Researcher: The target is a DUF904 domain-containing protein from Hyphomicrobium, possibly just one domain of it: MLNTQSLEWLMACERLKDEVTAVEKQCESILGRFEHLQREPTAAERDARRQAYLDNRARLRALNSSIEAINARLRARAS

The starting design is an 82-residue minibinder: DDDDDDDDDMSLAAMARDLRRNKAKVRRNFREPGQLLRRELRRELRQALRRRRRRHPTTEEEEEEEEAAYLAEVDALVAAAM

Here is the predicted structure of the unmutated complex.
Amino acid sequence: MLNTQSLEWLMACERLKDEVTAVEKQCESILGRFEHLQREPTAAERDARRQAYLDNRARLRALNSSIEAINARLRARAS
Amino acid sequence: DDDDDDDDDMSLAAMARDLRRNKAKVRRNFREPGQLLRRELRRELRQALRRRRRRHPTTEEEEEEEEAAYLAEVDALVAAAM
């Protein structure tokens, strides 16, 4: 039978999996729009892309930090 | 008149490169927690079973069946979470 701490780690990993899926889907959508542009964007289009990039970058960085924190705790237990 | 071929790489190309780099890092880092968690849970199980065997010896067949069932449960829980 798993103890409470181990169950909490499984649940944290499940939450991370959901967030990784959502953020990667958003990232792929943004990158797809970048690759499909064949004309000069308008100023409004440039501003929207910059804002979407900044938002997605912040989510990716926060998510990566959360994953690295979980990895560090798991590695410390293995030592 | 707008032939600035060299100014746009910091806006669009740089943003795309940065997103691809961070996405790849997240994907790479996320592969590890499941493996580490599975390893730690299996180690915890073996230690608990070893302590139980010292206090209350069972047959080797019963011990193998109990360990296999629990390890299978751990593998299923980790796979579902990841």

Where do they meet?

Modeller: The binder's long first helix lies along the target's helices, covering a hydrophobic strip that includes target L10, V20, L31, Y53, L60, I67 and L74, bordered by charged residues. The binder's second helix reaches toward the target's N-terminal end. Every structure and binding effect here is a computed prediction, with nothing measured.

Researcher: Each round mutates the baseline, the best binder so far. What do R27A, L36F and Y70F do?

Modeller: The modelled interface deteriorates, and no reliable pose emerges. Binder R27 had a salt bridge to target E24, L36 lay against target N71, L74 and R75, and Y70 touched target M1. Losing a charge or crowding in a ring could hurt, but the effects can't be separated.

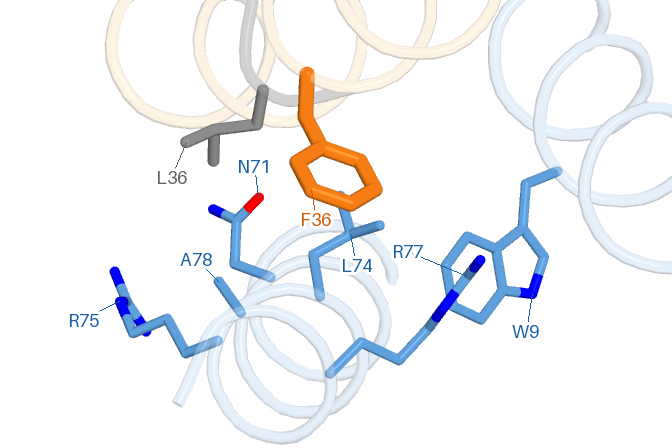
L36F near target N71, L74 and R75, with the old side chain gray, the new one orange and target residues blue. Each close-up shows one of several predicted models, with close polar atoms joined by dashes; the text follows the consensus of the predictions, so the two can differ.

Researcher: What about E32P alone?

Modeller: It is predicted to impair binding, leaving the placement uncertain. The glutamate rested on target N71 and paired with target R75. Proline has no charge and lacks the backbone hydrogen a helix needs, so either loss may matter.

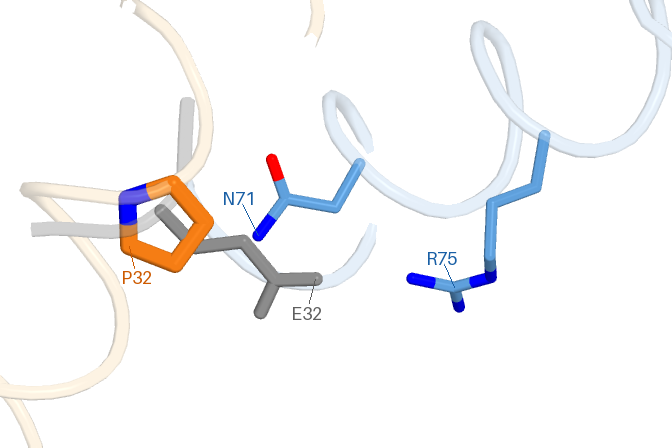
E32P beside target N71 and R75.

Researcher: And L36Q?

Modeller: The modelled interface deteriorates, with no dependable pose. Target L74 and the carbon stretch of target R75 offer a greasy surface, which probably suits leucine better than a polar amide.

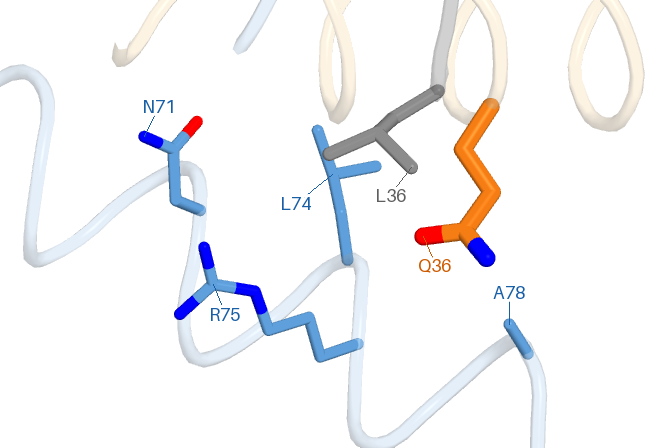
L36Q with target N71, L74, R75 and A78.

Researcher: How do K25L, N29L and Y70F fare?

Modeller: Together they are predicted to impair binding, and the binder finds no settled position. Binder K25 leaned on target N64, while N29 hydrogen-bonded to target N64 and E68. Leucine's side chain cannot make those bonds, a plausible cost, though the other mutations may contribute.

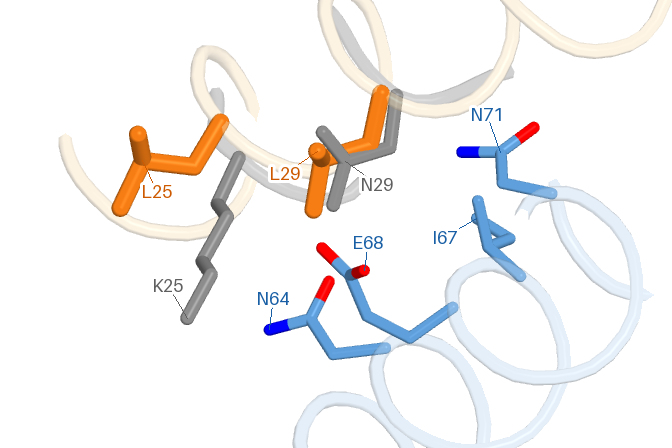
N29L and K25L near target N64, E68 and N71.

Researcher: What comes of A16E, R27E and E44R?

Modeller: Predicted binding is essentially unchanged, so the baseline stays. The charge reversals remove salt bridges to target E24 and R77, and binder E16 only grazes target L31. The pose shifts, bringing binder L12 and M15 onto target L31, which may compensate. Neither bridge looks indispensable.

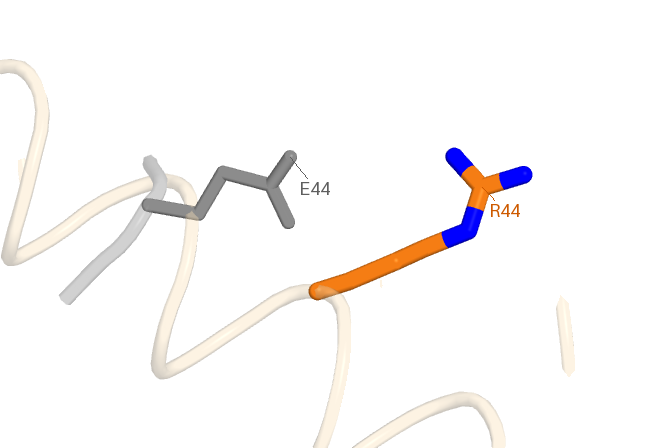
E44R, with the old binder laid onto the new pose and no target residue near enough to draw.

Researcher: Take D18L, L19Y and L77A.

Modeller: The modelled interface deteriorates sharply, with no credible arrangement. Binder D18 hydrogen-bonded to target Y53, L77 touched target L10, and L19 nestled among target I30, L31, Y53, N56 and R57. Tyrosine may be too large for that pocket, but it isn't tested alone.

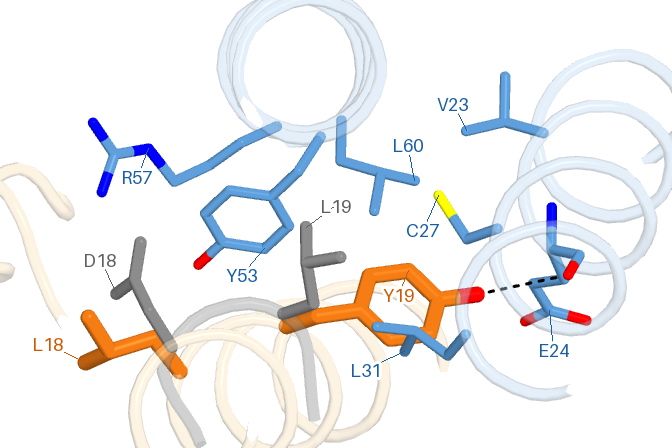
L19Y and D18L near target L31, Y53 and R57.

Researcher: What happens with M15F, E32D and E44V?

Modeller: They are predicted to impair binding severely, and the pose is unreliable. The original residues contacted target Y53, R75 and R77, respectively. Aspartate keeps the charge at binder position 32 but shortens its reach. This round alone can't assign responsibility.

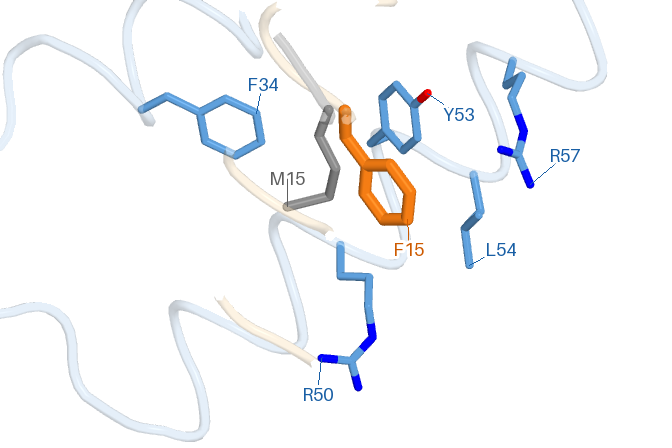
M15F among target F34, R50 and Y53.

Researcher: And A80D, in the second helix?

Modeller: The modelled interface holds about level, and the mutation isn't kept. The hydrogen bond to target K17 persists, as it runs through the backbone. The added negative charge brings no evident benefit.

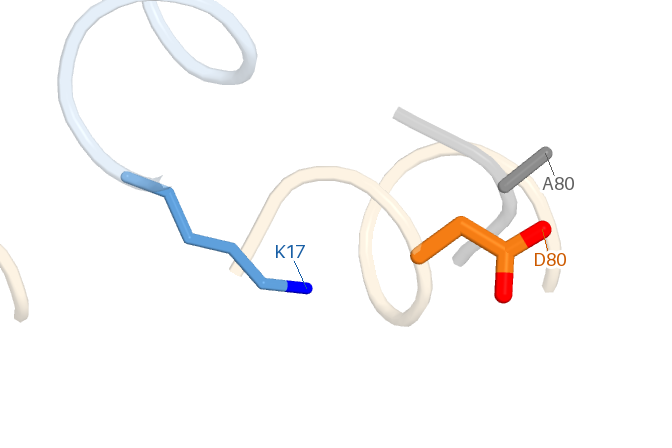
A80D beside target K17.

Researcher: What does E44V do by itself?

Modeller: It is predicted to improve binding and joins the baseline. The salt bridge to target R77 disappears, valine only brushes target N3 and S6, and binder R43 ends up near the like-charged target R77. These contacts don't explain the gain.

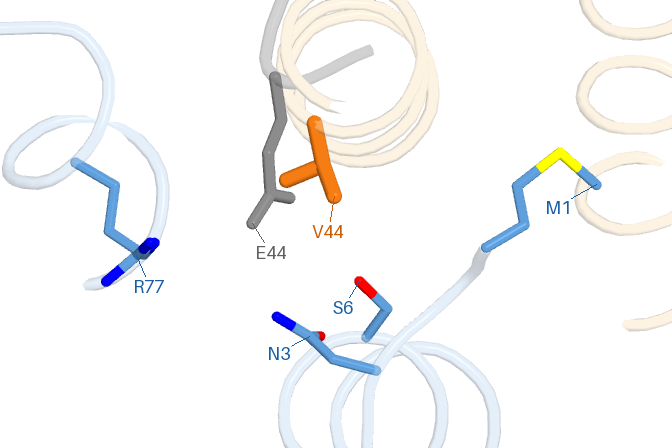
E44V with target N3, S6 and R77.

Researcher: How about D18S, L36I and L37F?

Modeller: The modelled interface deteriorates greatly, leaving no trustworthy pose. Binder D18 bonded to target Y53, L36 met target L74, and L37 fitted against target W9, L10 and C13. Isoleucine branches nearer the backbone and phenylalanine is bulkier, so either might spoil a close fit.

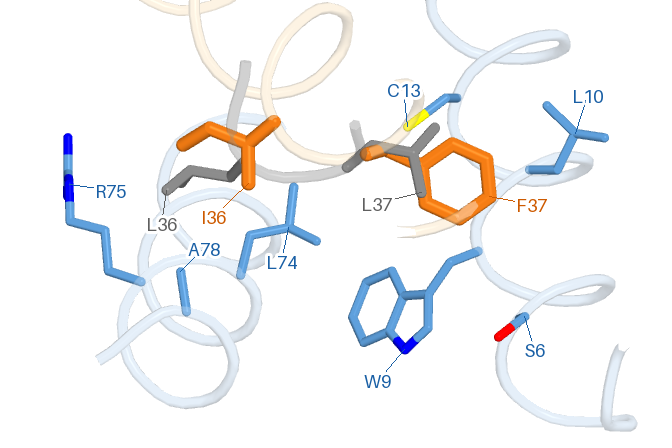
L37F and L36I near target W9, L10, C13 and L74.

Researcher: And E32W, A48R and L77W?

Modeller: This set is predicted to impair binding heavily, with the docking unresolved. Tryptophan cannot replace binder E32's salt bridge to target R75. Binder A48 and L77 only skimmed the target's N-terminal region, and larger residues there might disturb the binder's own fold.

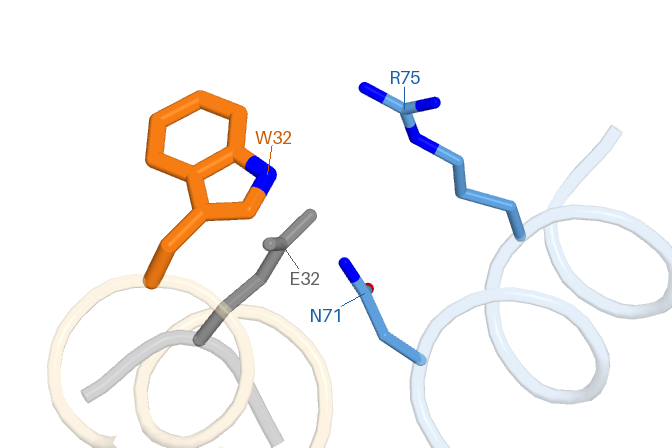
E32W beside target N71 and R75.

Researcher: What follows from M15S?

Modeller: The modelled interface deteriorates drastically, and no convincing pose remains. Methionine lay against the ring of target Y53. Small, polar serine presumably leaves that surface uncovered.

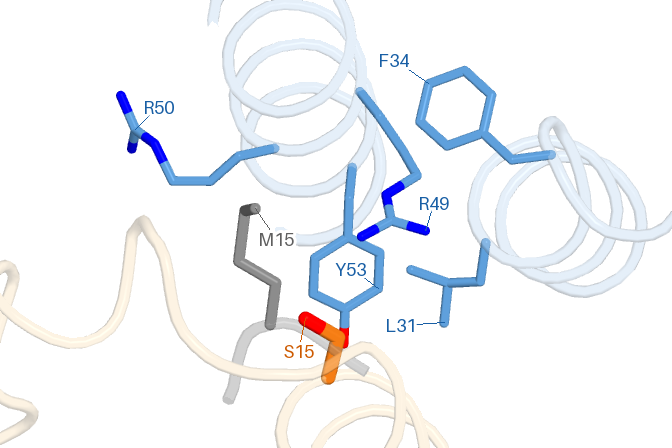
M15S near target F34, R49 and Y53.

Researcher: What of K23Y, R27F and L41H?

Modeller: They are predicted to impair binding strongly, with no clear placement. Binder K23 and R27 paired with target E28 and E24, and L41 touched target S6 and L10. Aromatic rings seem ill suited to that acidic patch, though the more polar histidine could also be responsible.

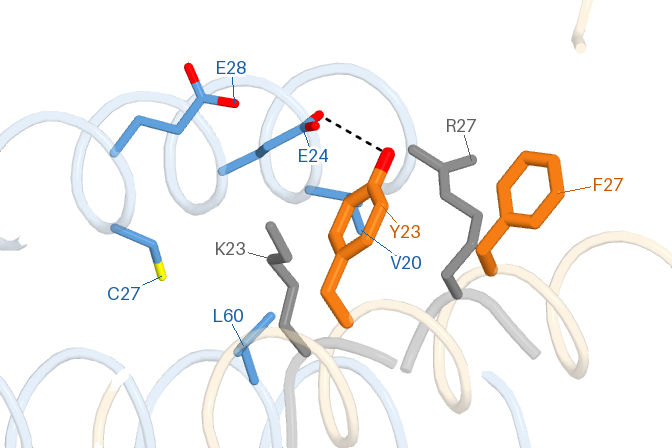
K23Y and R27F near target E24, C27 and E28.

Researcher: And M15F alone?

Modeller: Predicted binding hardly moves, so methionine stays. Phenylalanine still covers target Y53 and also reaches target R49, suggesting that a large hydrophobic residue is what counts. This design differs from round seven's only in lacking E32D, which implicates the shortened acid in that decline.

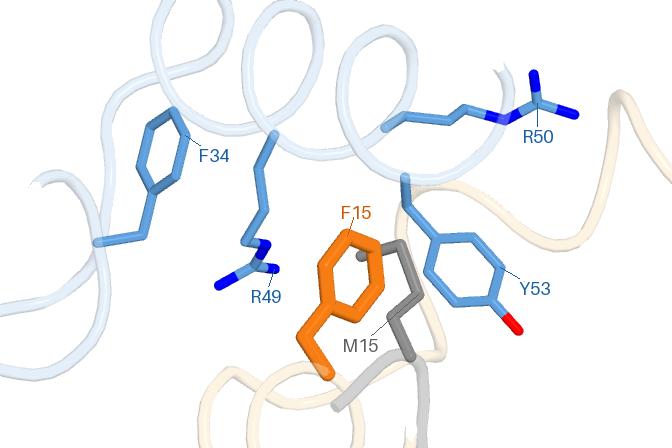
M15F with target R49 and Y53.

Researcher: What do L12F, P33L and M82L give?

Modeller: The modelled interface improves, and all three enter the baseline. Binder F12 keeps leucine's contacts with target F34 and R49 and adds target L37 and R46. Binder L33 meets target C13, where proline met target I67 and N71, while L82 only grazes the target. Broader packing or a helix freed of proline could explain the gain.

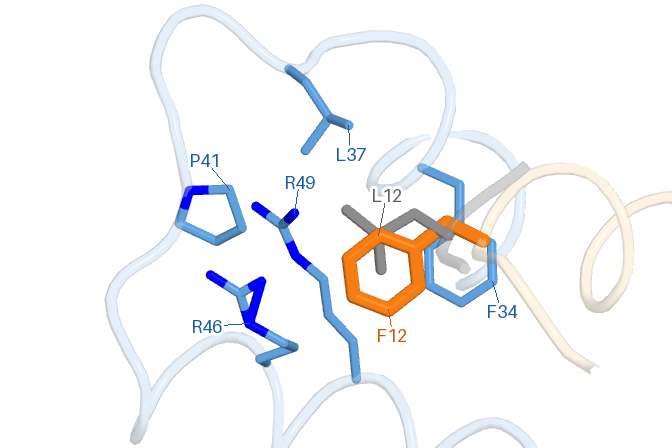
L12F among target F34, L37, R46 and R49.

Researcher: How do L19A, L33V and L37N compare?

Modeller: They are predicted to impair binding. Binder A19 gives up leucine's pocket, with just a backbone hydrogen bond to target Y53. Binder N37 keeps target L10 but loses target W9 and C13. Although binder V33 gains target I67, I70 and N71, the lost hydrophobic packing probably outweighs that.

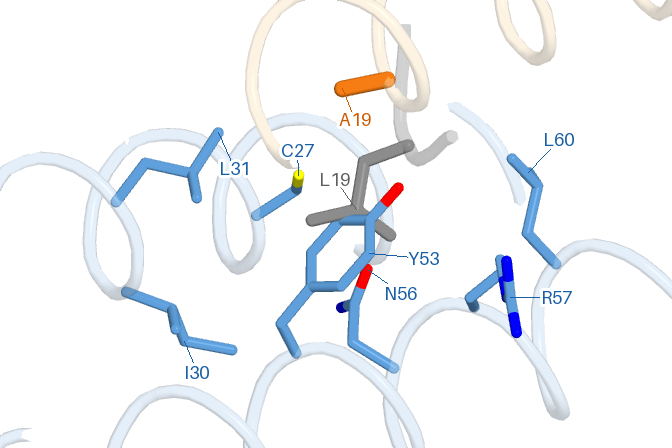
L19A among target I30, L31, Y53, N56 and R57.

Researcher: And A16I, K25I and Y70Q?

Modeller: The modelled interface is much as before, and none is kept. Binder I16 settles onto target L31 and F34, but I25 loses lysine's salt bridge to target E68, and Q70 scarcely reaches target M1. The gains and losses may cancel.

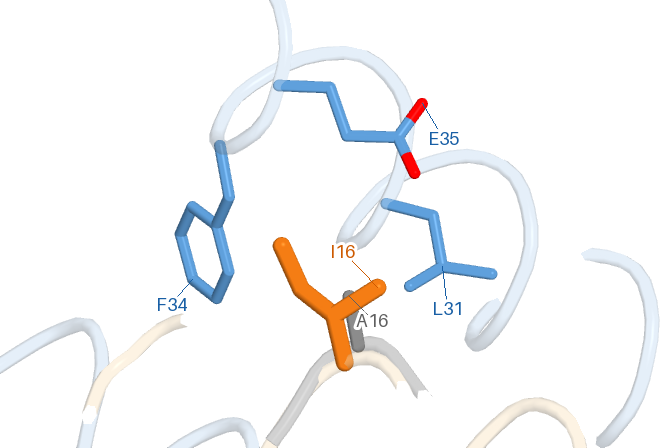
A16I with target L31, F34 and E35.

Researcher: What about F12D, D18S and L82Q?

Modeller: The combination is predicted to improve binding and becomes the baseline. Binder D12 trades the ring's packing for a salt bridge to target R49, plausible beside so many target arginines. Binder S18 preserves the hydrogen bond to target Y53, Q82 stays peripheral, and D5 gains a backbone hydrogen bond to target R57. No single mutation can take the credit.

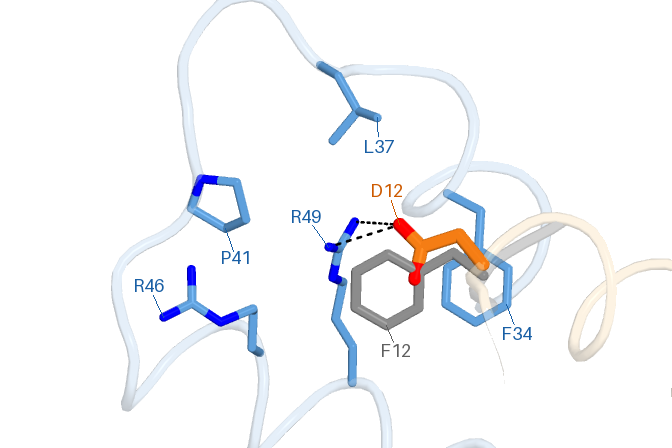
F12D near target F34, R46 and R49.

Researcher: Which design is best overall?

Modeller: That one, carrying L12D, D18S, P33L, E44V and M82Q relative to the start. Its predicted binding is far better, and its modelled interface is confident: DDDDDDDDDMSDAAMARSLRRNKAKVRRNFRELGQLLRRELRRVLRQALRRRRRRHPTTEEEEEEEEAAYLAEVDALVAAAQ

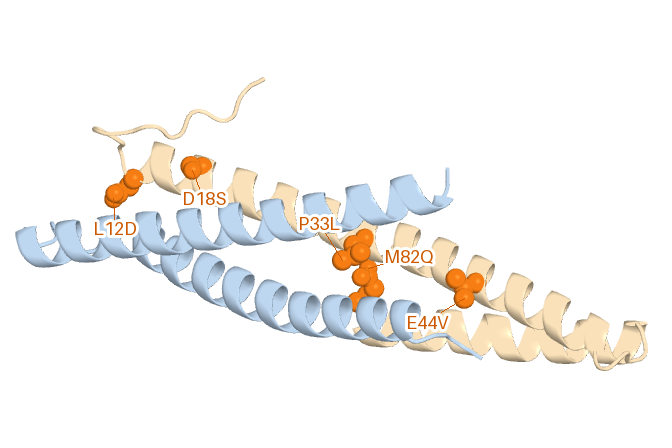
The final complex, with the target pale blue, the binder pale orange and side chains that differ from the start as orange spheres.

Researcher: So what does this target want from a binder?

Modeller: The predictions favor hydrophobic residues along the first helix. Single mutations support methionine or phenylalanine at binder position 15, against target Y53, and leucine at 36, against target L74. Grouped mutations suggest keeping binder L19 and L37. Binder V26 and F30 cover the middle of the strip, but are untested.

Around that core, the predictions favor binder E32 reaching target R75, N29 bonding to target N64 and E68, and a small polar residue at 18 for target Y53. The best design also has aspartate at 12 facing target R49, lysine at 23 facing target E28, leucine at 33 and valine at 44.

They argue against small or polar replacements at binder positions 15 and 36, against proline or a shorter acid at 32 and, less certainly, against resizing L19 or L37 or placing rings against the acidic patch at target E24 and E28.